Interviewer: How does a binder grip a surface where small hydrophobic side chains and aromatic rings lie among charged and polar groups, which are costly to pull out of water? That is the problem at this site on bacterial uracil-DNA glycosylase.

The target sequence: MDVSWKLQIQQFIDDVRQNLDAARVEPGFTRGDPRLRALAAATVEALAAERGQDAAPPWAVNVPPLAHPWFVSGIENLKAAALVESPVYFRRRNIFVLGNFLARA

The starting 84-residue minibinder: QWLVSKKELVDALAEVIKKSPKKFKKFIRDNYGFDLGGGDEPNEATAKKIRTNLLKFLEKLSENEFKEFMDKLYEFLIKYKASQ

Predicted starting complex, target first:
């Protein structure tokens, strides 16, 4: 379960890095999971910003922040690092990733 | 409206407080003028007391004051990480 979505978010990152059009439609692996929807939306915003794009696709814009913070690594000792390292696109959705989250595989 | 609750933030700081209680208390003293107490030993008992006192302090903050605290905390954590 957890391994599956981690692989799918990494594949999504790779796809969007190759062609921003891959982000035009919400990915299917987020279905029914508000955390994965928010993570994917923040990812698209961050990757678009790397390319100098100011606009996220409409599906991503409409994804709200999480009610509770999600520290994506799940490792207690890394929570403070995630507070510092998480890009604004994730933090504003109450998501805290480590700085290497968007790194290429 | 807050993206992280005050309690969840304090829990996220647990390692920093346990490992470096003196540095964390200095951050509070320098920015807010008071001592969180709890002691300076880098152990779990000290960390628990400091976290309890930190939560009490944070619970008194208005929404805007908490946003200011988060800005100051980020600056502290950047310097803290660089020093490790």

Designer: Helices 1 and 4 of the binder and its N-terminal loop meet a patch of target helices and loops. Every structure and binding effect here is computed rather than measured. Each design makes one replacement in the parent, the best binder so far, and is compared with it.

Interviewer: Start in helix 1. Is E15K affinity-enhancing, affinity-reducing or neutral?

Designer: Strongly affinity-reducing, by prediction. The binder's E15 rests against the target's N77, while the lysine design has no reliable placement. Both side chains are long and polar, so the reversed charge is a likely cause.

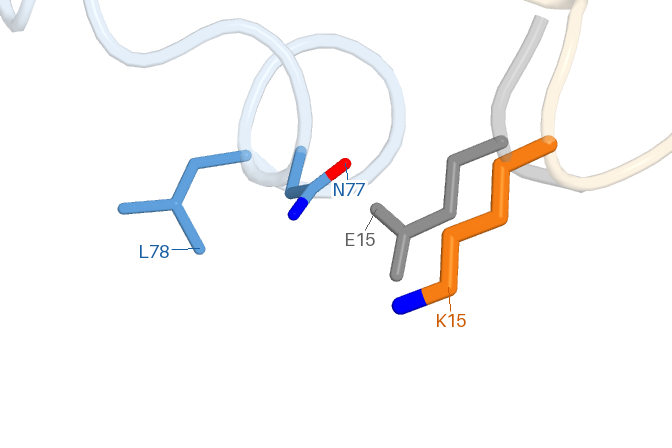
E15K beside target N77 and L78, with the old side chain gray, the new one orange and target residues blue. The close-ups each come from a single predicted structure, whose polar contacts are dashed; the text counts only contacts that most of the models share.

Interviewer: Would V4Y, in the loop, hurt the binder's grip?

Designer: Yes, it is expected to weaken binding. Valine lies against the target's P69, a compact nonpolar pairing. With tyrosine the binding arrangement becomes uncertain, perhaps because the ring needs more room.

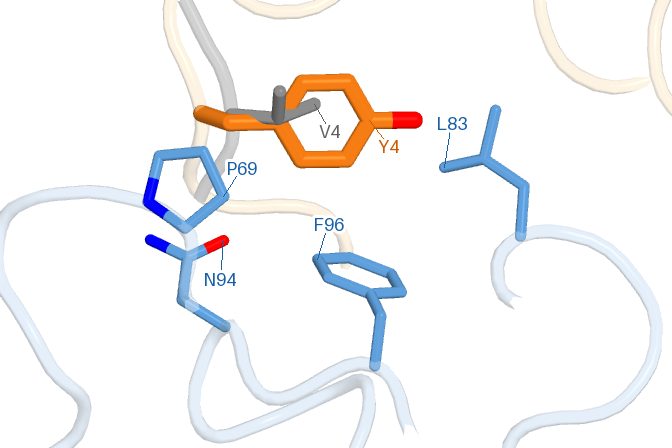
V4Y with target P69, L83, N94 and F96.

Interviewer: Is L3D, next door, something I'd regret ordering?

Designer: Probably; predicted binding gets much worse. Leucine touches the target's P65 and N94, and aspartate yields no convincing complex. It presumably puts a water-seeking charge where a hydrocarbon covers proline.

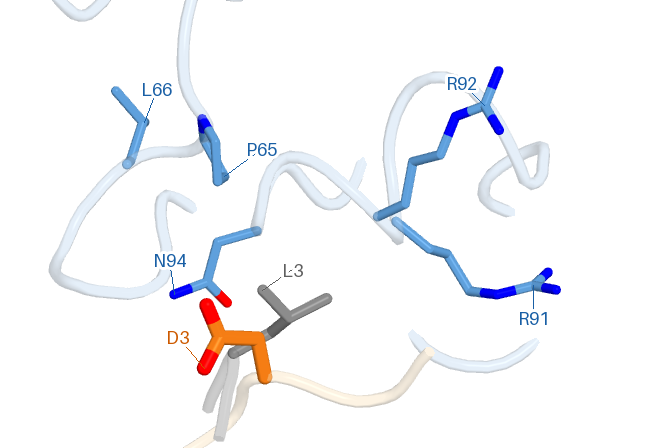
L3D with target P65, L66, R91, R92 and N94.

Interviewer: Give me a call on K81L in helix 4: keep, cut or indifferent?

Designer: Keep; modelled binding improves, and this becomes the parent. Lysine's salt bridge to the target's E85 gives way to leucine packing against the target's A81. Salt bridges compete with water, so covering a nonpolar spot may be worth more here.

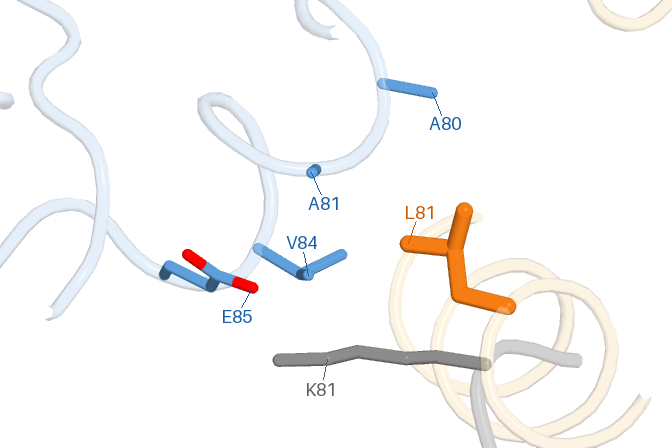
K81L with target A80, A81, V84 and E85.

Interviewer: Does L3S reduce how well the binder holds on?

Designer: Yes, the predicted hold is greatly reduced. In place of leucine's contacts with target P65 and N94, there is no dependable arrangement. Serine is uncharged, so lost nonpolar bulk could explain both this result and the aspartate one.

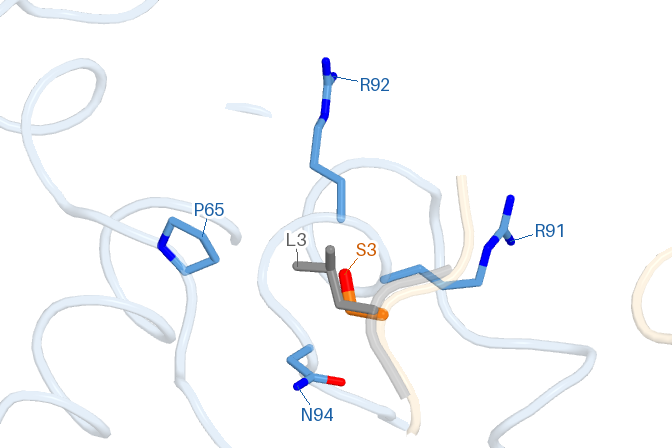
L3S with target P65, R91, R92 and N94.

Interviewer: How would you classify Y74M, in helix 4?

Designer: As strongly affinity-enhancing in the predictions, so it joins K81L in the parent. Tyrosine leans on the target's V84 and hydrogen-bonds to its backbone. Methionine gives up that bond but reaches both L83 and V84, while the binder's W2 loses touch with target L83. A flexible nonpolar chain may follow this surface better than a rigid ring.

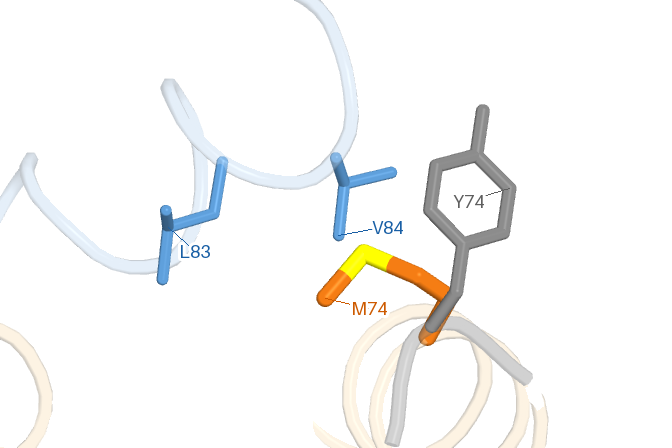
Y74M with target L83 and V84.

Interviewer: Would L77F, one turn along, hurt the grip?

Designer: Yes, computed binding weakens sharply. The parent's L77 sits against target A80 and V84, and the phenylalanine design cannot be placed with confidence. Both residues are hydrophobic, which suggests that shape matters here.

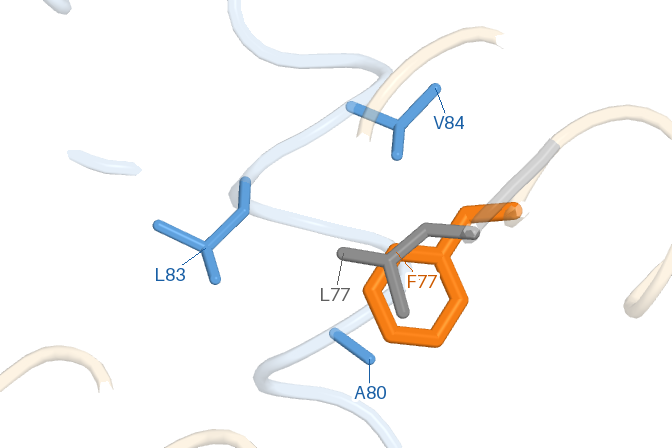
L77F with target A80, L83 and V84.

Interviewer: Would I regret ordering V4E?

Designer: Probably; binding is predicted to be much worse. Valine's contact with target P69 has no trustworthy counterpart in this design. A proline ring offers a carboxylate little to make up for the water it would shed, which may be the reason.

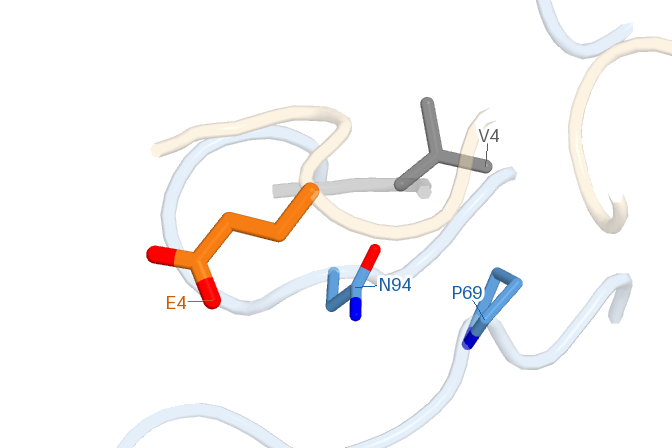
V4E laid onto the parent's pose, with target P69 and N94.

Interviewer: Keep, cut or indifferent on E8R, in helix 1?

Designer: Cut; modelled binding worsens greatly. The parent's E8 hydrogen-bonds to target H68 and rests on P69. Arginine instead forms a salt bridge with target E85, and the binder sits differently. One new ion pair apparently cannot compensate for leaving the original arrangement.

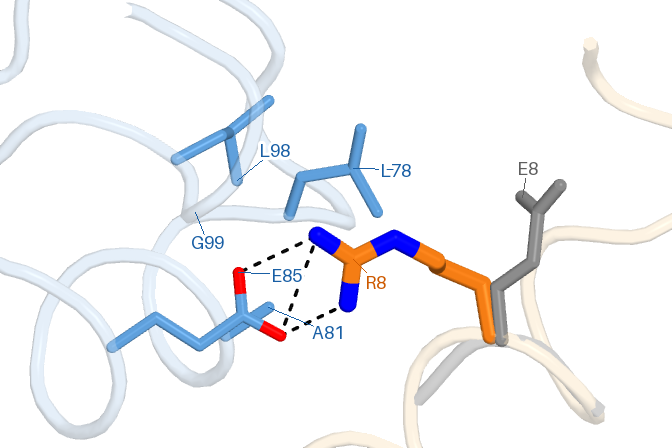
E8R with the old binder laid onto the new pose, near target L78, A81, E85, L98 and G99.

Interviewer: Does L3F loosen the hold?

Designer: Yes, the predicted hold is reduced, though the setback is smaller than with aspartate or serine. Phenylalanine retains target P65 and N94 and adds R92, so the contacts alone don't explain the decline. Leucine may simply fit better.

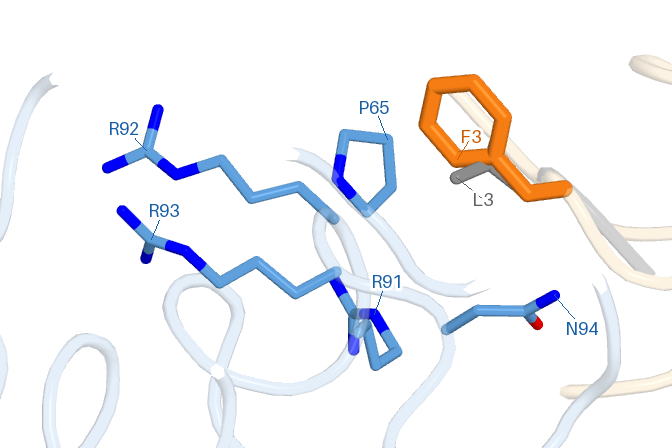
L3F with target P65, R91, R92, R93 and N94.

Interviewer: Classify E8F for me.

Designer: Its computed effect is strongly affinity-reducing. Phenylalanine still touches target P69 but cannot make glutamate's hydrogen bond to H68. The binder's K19 also loses a hydrogen bond to target N77. Together with E8R, this suggests that position 8 needs a hydrogen-bond acceptor.

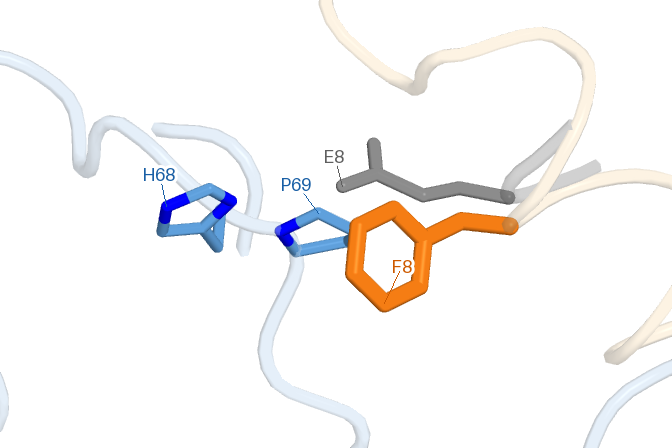
E8F with target H68 and P69.

Interviewer: Would L77K hurt the binder's grip?

Designer: Yes, a severe weakening is expected. Leucine covers target A80 and V84, whereas lysine leaves the complex ill defined. Neither target side chain can offset a charge, and given L77F, the position seems to need both nonpolar character and a suitable shape.

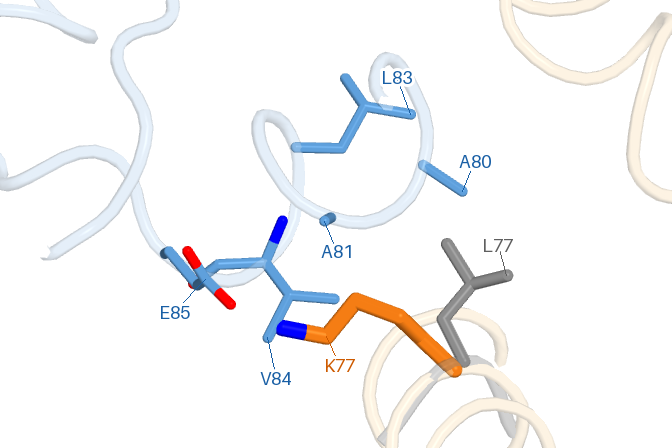
L77K laid onto the parent's pose, with target A80, A81, L83, V84 and E85.

Interviewer: Is A12Y, in helix 1, an order I'd regret?

Designer: Probably; predicted binding falls a long way. Alanine tucks against target F71 and K79, and tyrosine gives no credible docking. Where a methyl group already reaches the target, a large ring probably crowds it.

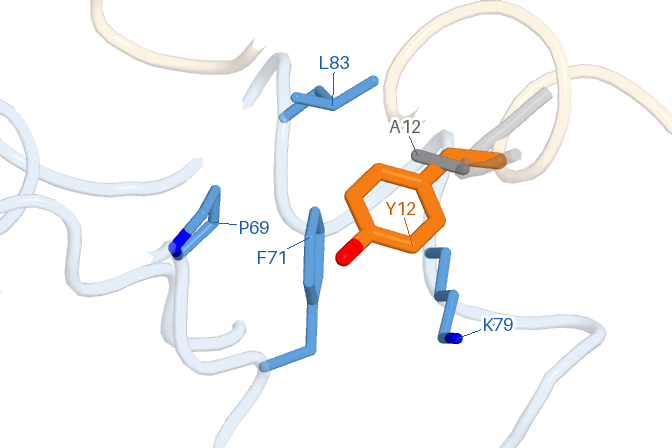
A12Y with target P69, F71, K79 and L83.

Interviewer: And your call on A12V?

Designer: Indifferent; modelled binding is about flat, so the parent retains alanine. Valine meets the same target residues, F71 and K79, and the binder's W2 regains contact with target L83. There appears to be room for a little growth, with no clear reward.

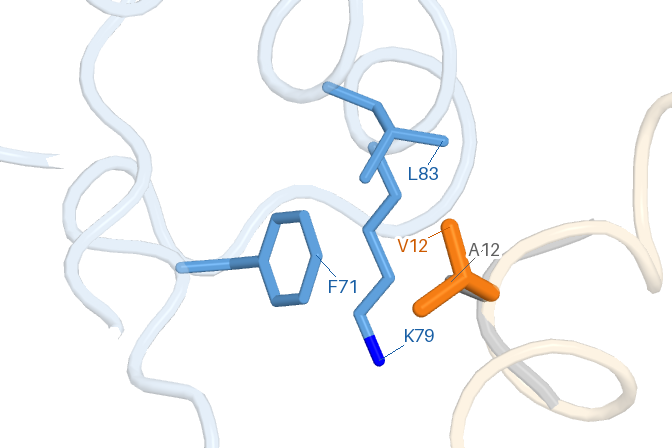
A12V with target F71, K79 and L83.

Interviewer: Does V4Q reduce the hold on the target?

Designer: Yes, by a wide margin in the predictions. Glutamine touches target H68 instead of P69. Nearby, binder W2 loses target R91 and F96, and binder L3 loses target P65. Valine may therefore seat the whole loop, a job that tyrosine, glutamate and glutamine all seem to do less well.

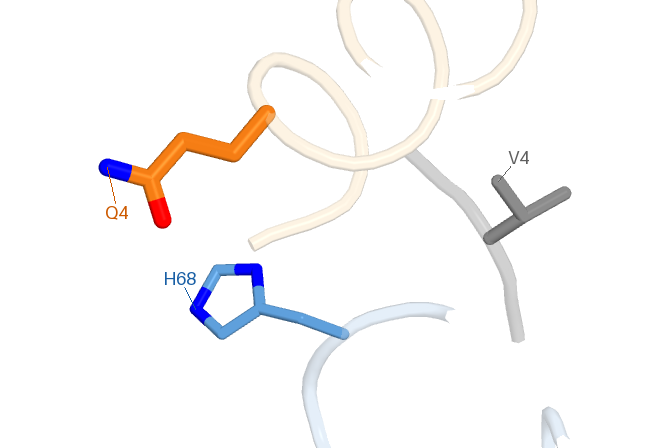
V4Q with the old binder laid onto the new pose, beside target H68.

Interviewer: Which class does L13G, in helix 1, fall into?

Designer: Strongly affinity-reducing, as modelled. Leucine only grazes target L83, yet the glycine design finds no reliable position. So slight a contact hardly explains that. Glycine may destabilize the helix or leave a gap in the binder's own packing.

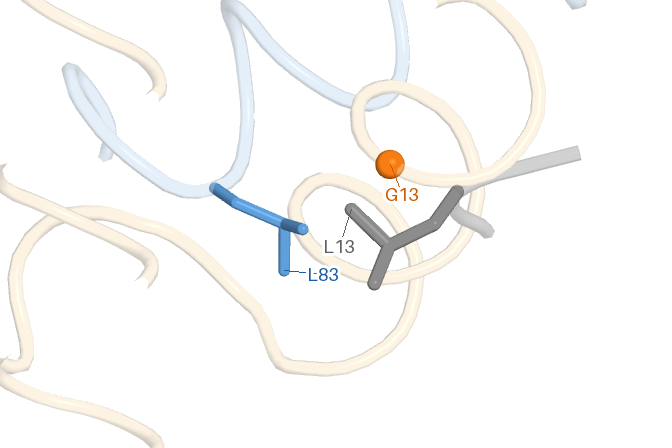
L13G laid onto the parent's pose, with target L83.

Interviewer: Would I78R, in helix 4, hurt the grip?

Designer: No, it is predicted to improve it, and it enters the parent alongside Y74M/K81L. Arginine lies against target V84, as isoleucine does, with no new salt bridge, so the contacts leave the gain unexplained. Its hydrocarbon stem may preserve the packing while its charged tip stays in water.

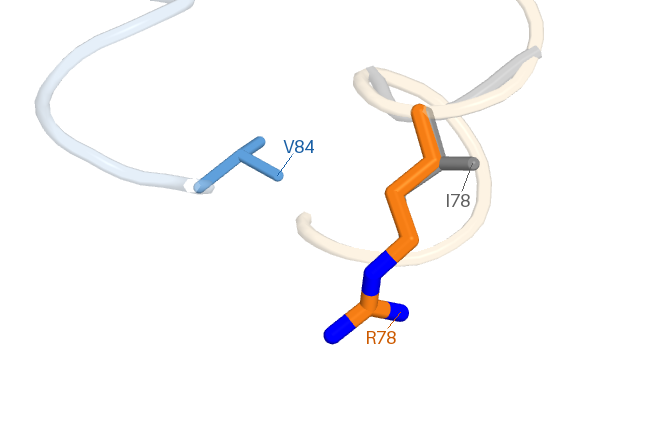
I78R with target V84.

Interviewer: Would I regret L13Y?

Designer: Probably; computed binding gets much worse. Leucine's faint contact with target L83 gives way to an uncertain complex. Since both glycine and tyrosine fare badly, I infer that leucine's size suits the packing that supports the binding face.

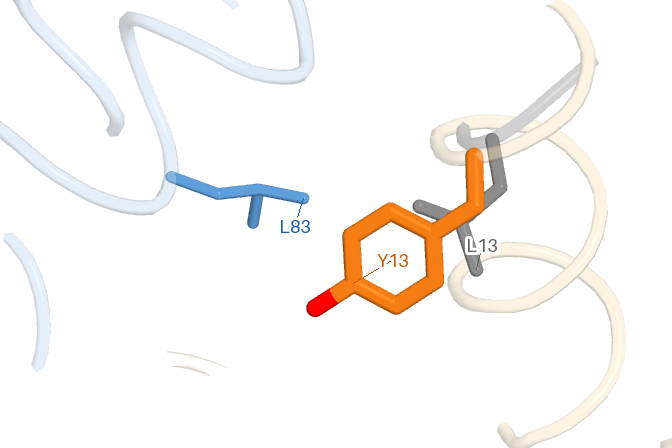
L13Y with target L83.

Interviewer: Which design comes out best overall?

Designer: Y74M/I78R/K81L, which has a confidently modelled interface and is predicted to bind far better than the start.

Its sequence: QWLVSKKELVDALAEVIKKSPKKFKKFIRDNYGFDLGGGDEPNEATAKKIRTNLLKFLEKLSENEFKEFMDKLMEFLRKYLASQ

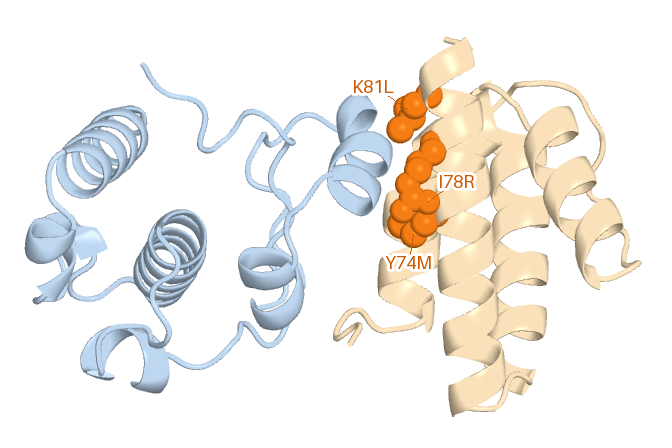
The final complex, with the target pale blue, the binder pale orange and the Y74M/I78R/K81L side chains as orange spheres.

Interviewer: So what does this target want from a binder?

Designer: The predictions favor nonpolar, non-aromatic side chains along the target's A80, A81, L83 and V84, supplied by the binder's M74, L77 and L81. Arginine suits binder position 78, but lysine and phenylalanine are best avoided at 77.

In the binder's loop, they favor L3 against target P65 and N94, and V4 against target P69, over the polar, charged and aromatic alternatives tried. Beside them, binder W2 rests on target R91 and F96.

On the binder's helix 1, they favor glutamate at 8 to hydrogen-bond with target H68, a small residue at 12 against target F71, glutamate at 15 beside target E76 and N77, and leucine at 13, probably as structural support. On that helix they argue against charge reversal at 8 or 15, glycine at 13, and large rings at 8, 12 or 13.